The target is LOB domain-containing protein 9 from Arabidopsis thaliana.

Target sequence: MDVSRVNVKRAPCALCTTKNKRCPKKCDFAPYFPAERKGEYENAHKLFGTSNIIKMMRFASKDKQRDMLASSILMEGDAWKKDPARGGFGMIQKLKWQIELRKIYLNELKEKIKVEKEKTELRL

Starting antibody Fv, with the heavy and light chains each numbered sequentially: VH: EVQLVQSGAEVKKPGSSVKVSCKASGGTFSRSSISWVRQAPGQGLEWMGVIILFFELINYAQKFQGRVTITADESTSTAYMELSSLRSEDTAVYYCARESIFGGGDNVPYWGQGTLVTVSS VL: NFMLTQPHSVSESPGKTVTISCTRSSGNIEFYDVQWYQQRPGSAPTTVIYEDSKRPSGVPDRFSGSIDSSSNSASLTISGLKTEDEADYYCQSEMDYENVVVFGGGTKLTVL

Modelled complex:
């Protein structure tokens, strides 16, 4: 058992800090852009702007979609920082995101098949 | 300057579908989010949904879930909104509105001219 | 979810100042961007304020936006009123969950 977990108020998330806004206790963005990822977030901020990041994150309606969107936003910012002359680079990140979505769907389908096989065996 | 040009007015019968187009010019279409908003006669504005092409993200207002379909064609820089199972209360002016998803510019929502859809028998 | 409440109408004389309020019923308004749109009869809406207080190119500086966290409201202030400012004005904000974009009911501004 790890007893090092104490009641420590978390730092304001990178997104709220960059927007210069108070970070609420249950911030919708802190799970995706915590203070520890401020450097990564700053690159995404320079590429998209925090207001745009907020709007995009709010348009994502499911937690898995938000995780993947936040990861793609951070990856695009990092890639842009390393190579600013990357006119079509977003296509690479789009394809990576599509691959991850298909992996998730495939795993869910595999689990459904497993359940249906167990049901069929029980009926025998 | 970003411009949004929408398709022309339509008259539809109840139970049919309508597909409104919104052609963007003067900017990079793939770097945009396109929202659809309607306004019934004498009424306020009502958000219907959004598409963000760069991330292939589409979301619909709960009221329209199951009846609205938002698509886009990057080769023609055109977004589409299709509303099915039309009723007389769907009579409205339908607007598209565009915002950039990338920083470094004026991040202003710009509106198309609107498309009147009339649903009557 | 939440509502944005605007006065149904306001009126004021040319040259004077008017303020249109937009009160958010739940959630802290300071955590969301507020946009303001002007709509003249028979025309599409146009953006006069975005991101709480920013003016698009071509919008006169007599249009200003502000946030009051204590009353959980936004305000559009139009100084030096002109007859051409006569229009409907809508505020717009967002919610934390489910990504619902919400418009206020609109305010008819009459310049007498």
């Amino acid at each position: 058992m790890d007893v090092s977990r104490v009641n420590v108020k978390r730092a304001p998330c990178a997104l709220c800090t960059t927007k210069n806004k108070r970070c609420p206790k249950k911030c919708d963005f802190a799970p995706y852009f915590p203070a520890e990822r401020k450097g990564e977030y700053e690159n995404a901020h320079k590429l998209f702007g925090t207001s745009n990041i907020i709007k995009m994150m709010r348009f994502a309606s499911k937690d898995k979609q938000r995780d993947m969107l936040a990861s793609s936003i951070l990856m695009e910012g990092d890639a842009w920082k390393k190579d600013p002359a990357r006119g079509g680079f977003g296509m690479i990140q789009k394809l990576k995101w599509q691959i991850e979505l298909r992996k998730i769907y495939l795993n869910e389908l595999k689990e459904k098949i497993k359940v249906e096989k167990e049901k069929t065996e029980l009926r025998l | 300057e970003v411009q949004l040009v929408q398709s022309g007015a339509e008259v539809k019968k109840p139970g049919s579908s309508v597909k409104v187009s919104c052609k963007a010019s003067g900017g990079t279409f793939s770097r945009s989010s396109i929202s659809w908003v309607r306004q019934a006669p004498g009424q306020g504005l009502e958000w219907m949904g959004v598409i963000i092409l760069f991330f292939e993200l589409i979301n619909y207002a709960q009221k329209f879930q199951g009846r609205v379909t938002i698509t886009a064609d990057e080769s023609t820089s055109t977004a589409y909104m299709e509303l099915s199972s039309l009723r007389s209360e769907d009579t409205a002016v339908y607007y598209c509105a565009r915002e950039s998803i990338f920083g470094g510019g004026d991040n202003v929502p710009y509106w198309g001219q609107g498309t009147l859809v009339t649903v009557s028998s | 979810n939440f509502m944005l409440t605007q006065p149904h109408s306001v009126s004021e004389s040319p040259g004077k100042t008017v303020t249109i309020s937009c009160t958010r019923s739940s959630g802290n308004i300071e955590f969301y961007d507020v946009q303001w749109y002007q709509q003249r009869p028979g025309s599409a809406p146009t953006t006069v304020i975005y991101e709480d207080s920013k003016r698009p190119s071509g919008v006169p500086d007599r249009f200003s936006g502000s946030i009051d966290s204590s009353s959980n409201s936004a305000s559009l202030t139009i100084s030096g009123l002109k007859t051409e400012d006569e229009a409907d004005y809508y505020c717009q904000s967002e919610m934390d969950y489910e990504n619902v974009v919400v418009f206020g009911g609109g305010t008819k501004l009459t310049v007498l």

All structures and binding outcomes here are computed predictions, and none comes from an assay.

The first mutant swaps heavy asparagine 107 to histidine, light phenylalanine 31 to glutamine and light asparagine 99 to isoleucine. Heavy Asn107 hydrogen-bonds to target Asn52, the light Phe31 backbone to target Arg58, and light Asn99 to the target backbone from Arg58 to Ala60. Note on these swaps: predicted affinity stays about level, so the start remains the running best. Heavy His107 adds target Lys55 and light Gln31 meets target Pro24, perhaps offsetting the lost bonds of light Asn99.

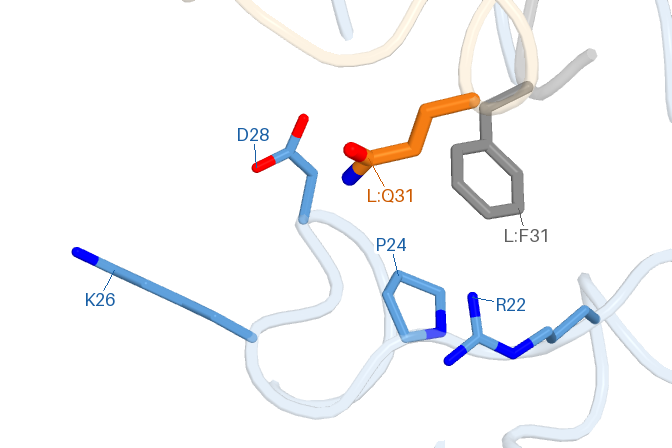
Light phenylalanine 31 (gray) to glutamine (orange), with target Arg22, Pro24 and Asp28 (blue). Here and below, any dashes link polar atoms that lie close in one sampled model; the text counts only contacts that most of the models share.

Mutant 2 swaps heavy leucine 53 to tryptophan, heavy phenylalanine 102 to histidine and light glutamate 51 to isoleucine. Heavy Leu53 has no regular partner, heavy Phe102 rests on target Leu47 and Phe48, and light Glu51 hydrogen-bonds to target Ser51. After these swaps, the binder is predicted to hold on about as tightly as the running best, which stays. All three new residues merely graze the target, but a salt bridge from heavy Arg31 to target Glu76 may compensate.

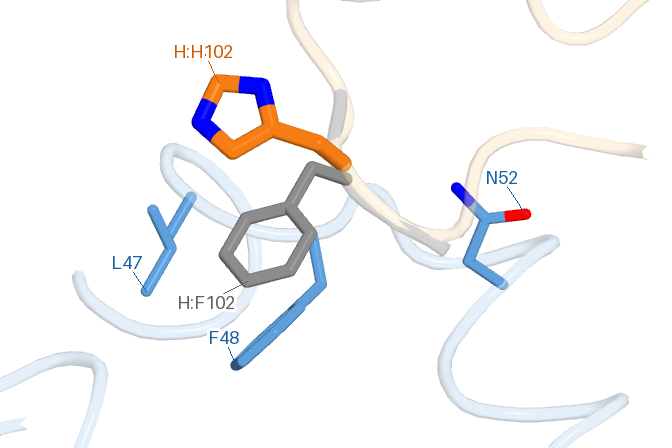
Heavy phenylalanine 102 to histidine, with target Leu47, Phe48 and Asn52.

Mutant 3 swaps heavy asparagine 59 to tyrosine in CDR-H2, where the asparagine hydrogen-bonds to the backbone of target Phe59. For the binder carrying it, predicted association is strongly disfavored relative to the running best. No reliable pose emerges, so it is only an inference that the ring is too bulky here.

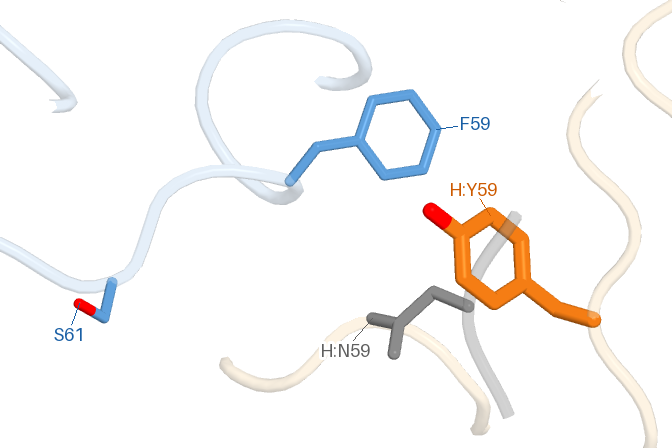
Heavy asparagine 59 to tyrosine, with target Phe59 and Ser61.

Mutant 4 swaps heavy isoleucine 101 to threonine in CDR-H3. The isoleucine lies against target Met56, and its backbone bonds to target Asn52. Note on this swap: computed affinity is essentially unchanged, and the running best stands. In a different pose, the threonine bonds to the target Leu47 backbone and touches Phe48 and Gly49, apparently making up for the lost nonpolar contact.

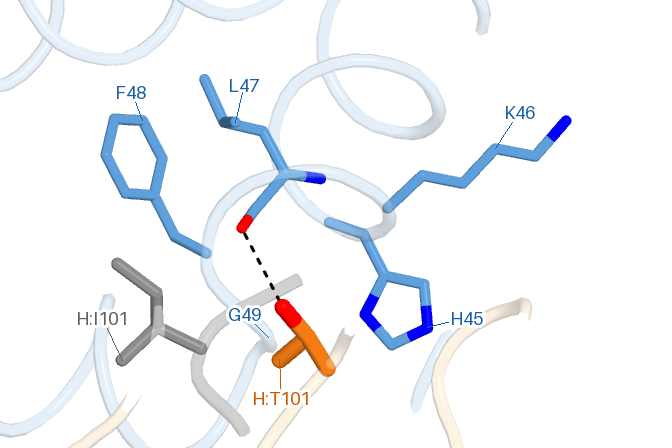
Heavy isoleucine 101 to threonine near target Leu47, Phe48 and Gly49, with the old binder overlaid on the new pose.

Mutant 5 swaps light tyrosine 32 to glutamine in CDR-L1, where the ring leans on target Arg58. After the swap, the binder is expected to hold on far more loosely than the running best. The complex cannot be placed with confidence, but a flexible polar side chain may be a poor substitute for the ring's nonpolar surface.

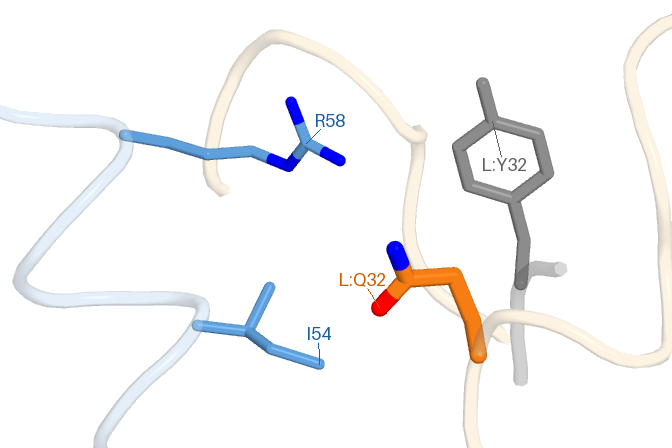
Light tyrosine 32 to glutamine, with target Ile54 and Arg58.

Mutant 6 swaps heavy phenylalanine 54 to glutamate, heavy asparagine 59 to valine, light aspartate 52 to tryptophan and light aspartate 96 to tyrosine. Heavy Phe54 touches target Glu76, heavy Asn59 bonds to target Phe59, and light Asp52 has no lasting contact. Light Asp96 pairs with target Arg58 but sits near the like-charged Asp28. For this binder, modelled association is on par with the running best, which is retained. Light Tyr96 bonds to both of those target residues, while heavy Glu54 pairs with target Lys94 but approaches Glu76, so one repulsion may replace another. Heavy Val59 fits against target Phe59, consistent with size being the earlier tyrosine's problem.

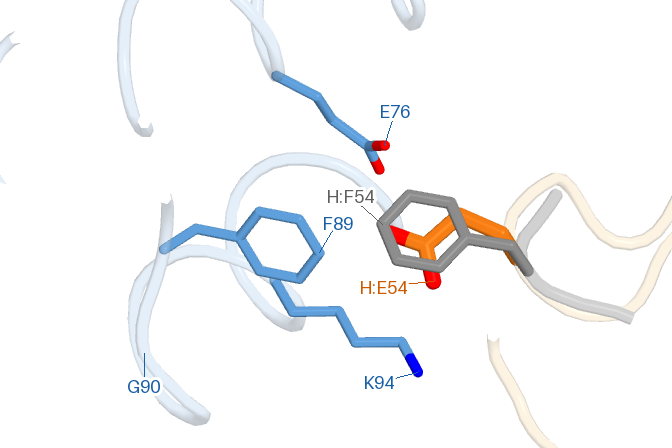
Heavy phenylalanine 54 to glutamate, with target Glu76, Phe89 and Lys94.

Mutant 7 swaps heavy valine 50 to tyrosine, heavy phenylalanine 55 to leucine and heavy glycine 103 to methionine. The valine touches target Phe59, the phenylalanine nestles among target Phe48, Met56, Leu69, Ser72 and Ile73, and the glycine bonds backbone to backbone with target Leu47 and Phe48. Note on this set: it sharply weakens predicted affinity. There is no trustworthy pose; crowding or lost hydrophobic contact is plausible, but no single swap can be blamed.

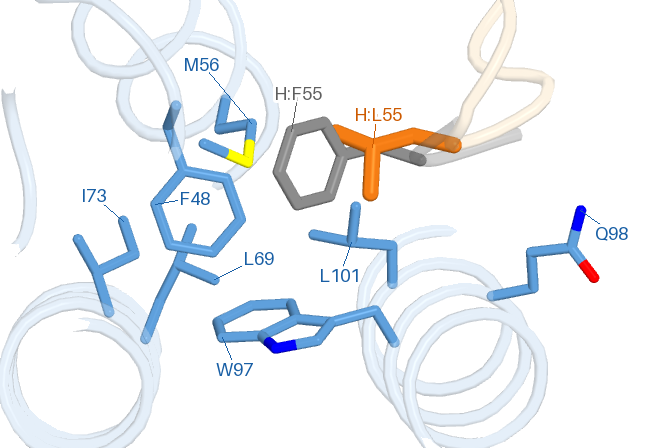
Heavy phenylalanine 55 to leucine, with target Phe48, Met56, Leu69 and Ile73.

Mutant 8 swaps light phenylalanine 31 to valine, at a CDR-L1 position whose backbone bonds to target Arg58. After this swap, the binder is predicted to hold on more tightly, and it becomes the running best. The valine keeps the same bond, so the contacts do not explain the gain.

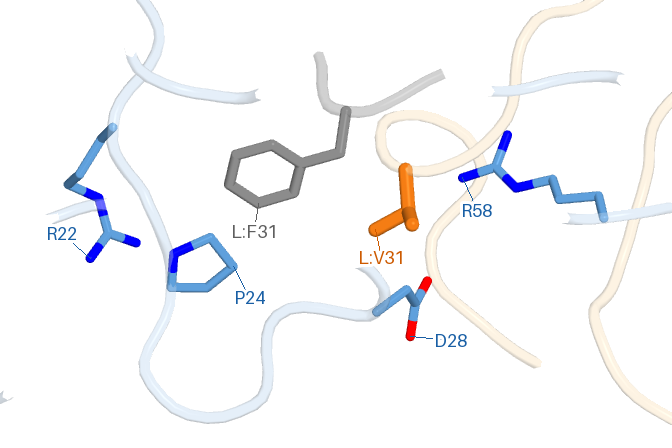
Light phenylalanine 31 to valine, with target Pro24, Asp28 and Arg58.

Mutant 9 swaps heavy arginine 31 to isoleucine, heavy isoleucine 101 to threonine, heavy asparagine 107 to valine and light valine 31 to glutamine. Heavy Arg31 touches target Phe89, heavy Ile101 and Asn107 bond to target Asn52, and light Val31 bonds to target Arg58. For this binder, computed association matches the running best, which stays. The pose shifts, setting heavy Ile31 and Thr101 on target Leu47 and Phe48. This may balance heavy Trp47 and Val50 leaving target Phe59.

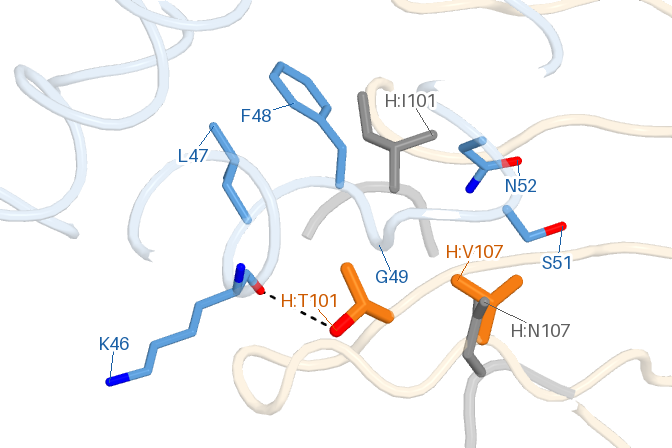
Heavy isoleucine 101 to threonine and asparagine 107 to valine near target Leu47, Phe48 and Ser51, with the old binder overlaid on the new pose.

Mutant 10 swaps light glutamate 30 to aspartate, light valine 31 to phenylalanine and light glutamate 94 to phenylalanine. Light Glu30 has no stable partner, while Val31 bonds to target Arg58 and Glu94 forms a salt bridge with it. Note on this trio: it improves predicted affinity and is carried forward as the running best. The light Asp30 backbone bonds to target Lys21, and light Phe94 lies against target Lys55. Light Phe31 now sits among target Cys16, Lys21, Phe29 and Ile54, unlike at the start, suggesting that the ring's value depends on its neighbors.

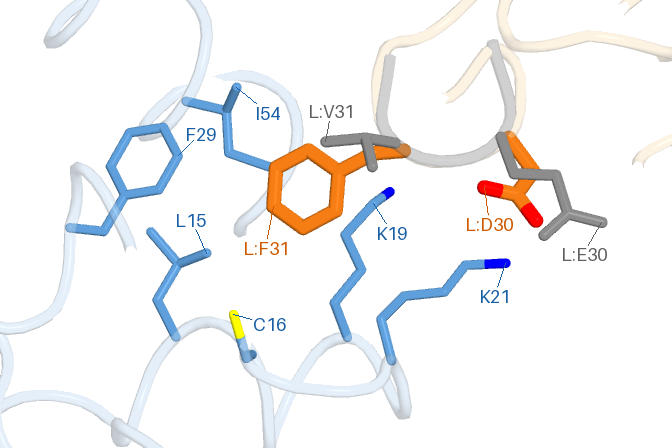
Light valine 31 to phenylalanine and glutamate 30 to aspartate near target Cys16, Lys21 and Phe29, with the old binder overlaid on the new pose.

Mutant 11 swaps heavy valine 50 to methionine, heavy asparagine 107 to threonine, light aspartate 33 to asparagine and light phenylalanine 94 to glutamate. In order, the old residues meet target Phe59, Asn52 (faintly), Ser51 and Lys55. After these swaps, the modelled binder holds on more loosely than the running best. Light Glu94 gains a salt bridge to target Lys55, but the pose moves and heavy Trp47 loses target Phe59. Disturbed packing may outweigh the new charge pair.

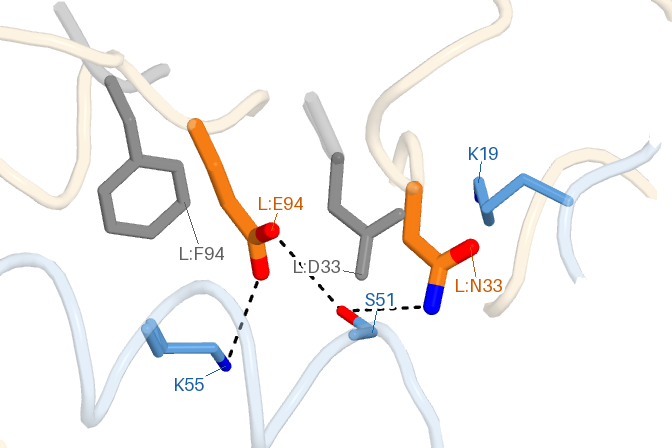
Light phenylalanine 94 to glutamate and aspartate 33 to asparagine, with target Lys19, Ser51 and Lys55.

Mutant 12 swaps heavy glutamate 56 to glycine, light tyrosine 32 to leucine, light methionine 95 to glycine and light valine 100 to proline. The glutamate brushes target Lys96 and the methionine target Arg58; the tyrosine contacts target Ile54 and Arg58, and the valine target Arg58 and Phe59. For this binder, predicted association is favored, making it the running best. Light Leu32 settles on target Phe29, the light Gly95 backbone bonds to target Arg58, and light Pro100 keeps the valine's partners. Glycine and proline may reshape CDR-L3 around the arginine, though no swap is isolated.

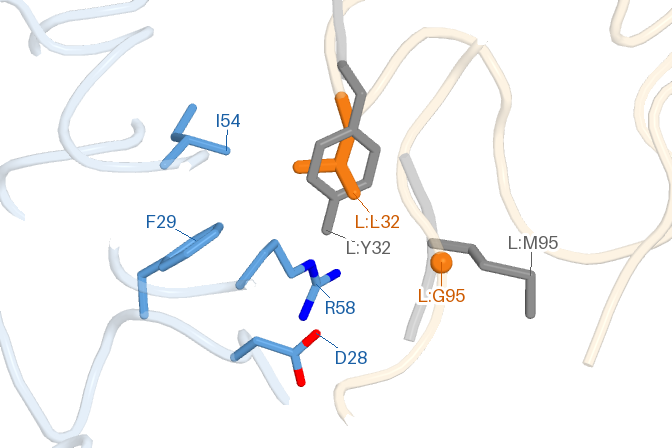
Light tyrosine 32 to leucine and methionine 95 to glycine, with target Phe29, Ile54 and Arg58.

Mutant 13 swaps heavy leucine 57 to valine in CDR-H2, where the leucine touches target Phe59, Ala60 and Gln65. Note on this swap: expected affinity is about the same, so leucine stays. Valine keeps target Phe59 and picks up Leu69 and Trp97, suggesting that either aliphatic side chain suits this patch.

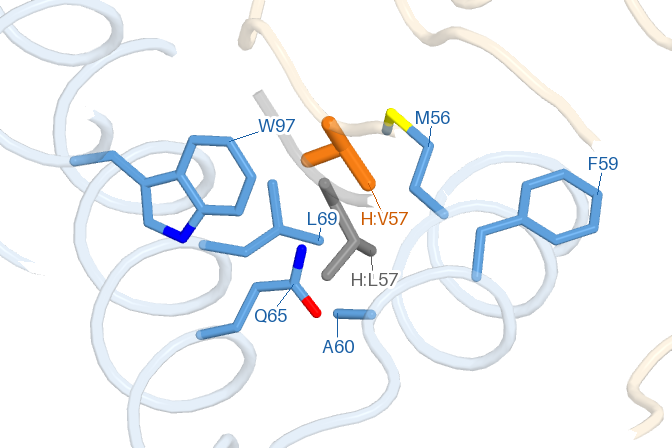
Heavy leucine 57 to valine, with target Phe59, Leu69 and Trp97.

Mutant 14 swaps heavy arginine 31 to phenylalanine, heavy leucine 57 to valine, light glutamate 51 to threonine and light phenylalanine 94 to serine. The arginine skims target Gly87 and Phe89, while the others engage target Phe59, Ser51 and Lys55, respectively. After these swaps, the predicted hold is about as tight as that of the running best, which is kept. Light Thr51 scarcely reaches the target and light Ser94 disengages, but new CDR-H2 backbone bonds to target Tyr105 may cover the loss.

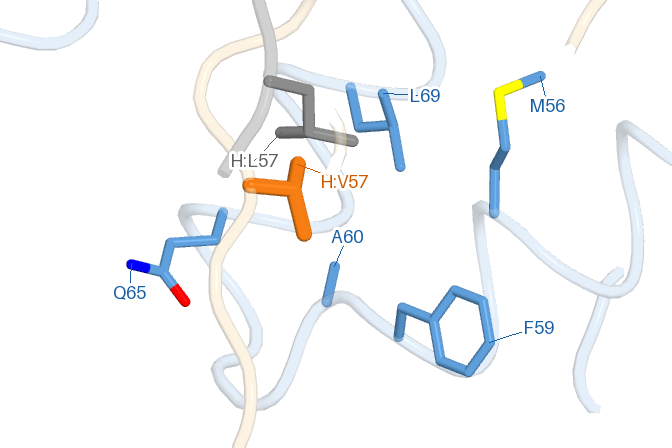
Heavy leucine 57 to valine, with target Met56, Phe59 and Leu69.

Mutant 15 swaps heavy leucine 53 to glutamine, heavy glutamate 99 to glutamine and light tyrosine 97 to glutamate. The leucine has no persistent contact, the glutamate forms a salt bridge with target Lys55, and the tyrosine lies along target Arg58, Ser61 and Arg66. For this binder, computed association is on par with the running best, which stands. Heavy Gln99 still hydrogen-bonds to target Lys55, so the charge may be dispensable. Light Glu97 nears the like-charged target Asp63, a cost perhaps offset by new heavy Phe54 contacts.

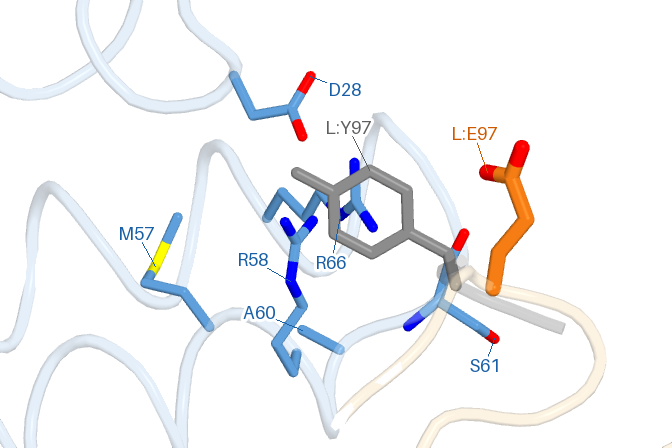
Light tyrosine 97 to glutamate, with target Arg58, Ser61 and Arg66.

Mutant 16 swaps heavy arginine 31 to serine, light phenylalanine 31 to tyrosine, light leucine 32 to glutamine and light proline 100 to leucine. The arginine only skims the target, light Phe31 and Leu32 together cover target Cys16, Pro24 and Phe29, and the proline meets target Arg58 and Phe59. Note on this set: it greatly weakens predicted affinity and is dropped. Light Tyr31 and Gln32 bond to target Arg22 and Arg58, respectively, but both leave target Phe29. Lost nonpolar packing is a likely cause, echoing the lone glutamine swap at light 32.

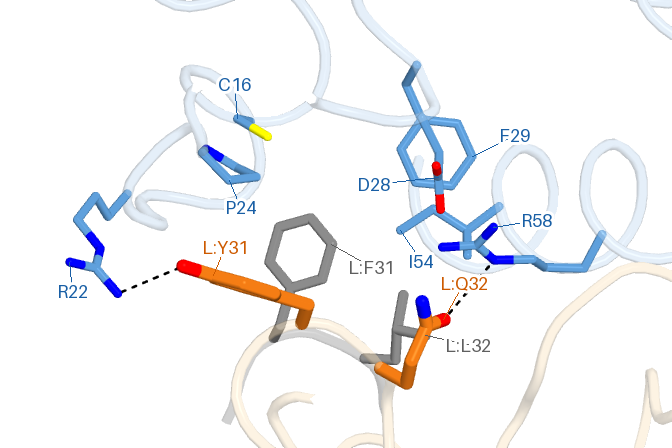
Light phenylalanine 31 to tyrosine and leucine 32 to glutamine, with target Arg22, Phe29 and Arg58.

The overall best is mutant 12, predicted to bind far better than the start. It differs by heavy Gly56 and light Asp30, Leu32, Phe94, Gly95 and Pro100.

Final sequence: VH: EVQLVQSGAEVKKPGSSVKVSCKASGGTFSRSSISWVRQAPGQGLEWMGVIILFFGLINYAQKFQGRVTITADESTSTAYMELSSLRSEDTAVYYCARESIFGGGDNVPYWGQGTLVTVSS VL: NFMLTQPHSVSESPGKTVTISCTRSSGNIDFLDVQWYQQRPGSAPTTVIYEDSKRPSGVPDRFSGSIDSSSNSASLTISGLKTEDEADYYCQSFGDYENPVVFGGGTKLTVL

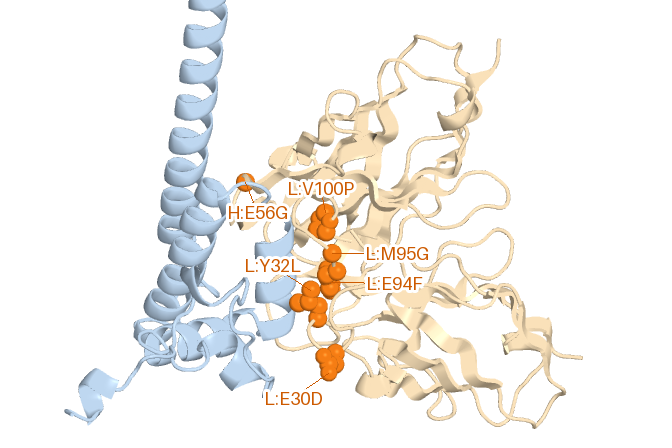
The final complex, with the target pale blue, the binder pale orange and side chains that differ from the start as orange spheres.

The predictions favor a largely hydrophobic grip. Heavy Phe55 fills the target patch around Phe48, Met56, Leu69 and Ile73, while heavy Trp47, Val50 and Leu57 surround target Phe59, with valine also serving at heavy 57. Heavy Phe102 and Gly103 hold target Leu47 and Phe48, and glutamate or glutamine at heavy 99 meets target Lys55. On the light chain, the favored combination sets nonpolar Phe31 and Leu32 on target Phe29, Phe94 on target Lys55, and Gly95 and Pro100 at target Arg58, although these gains come in groups.

The predictions most clearly disfavor glutamine at light 32 and bulky tyrosine at heavy 59, where compact asparagine or valine fits. Less certainly, they argue against enlarging heavy Val50, or trading packing on target Phe29 and Phe59 for extra polar bonds.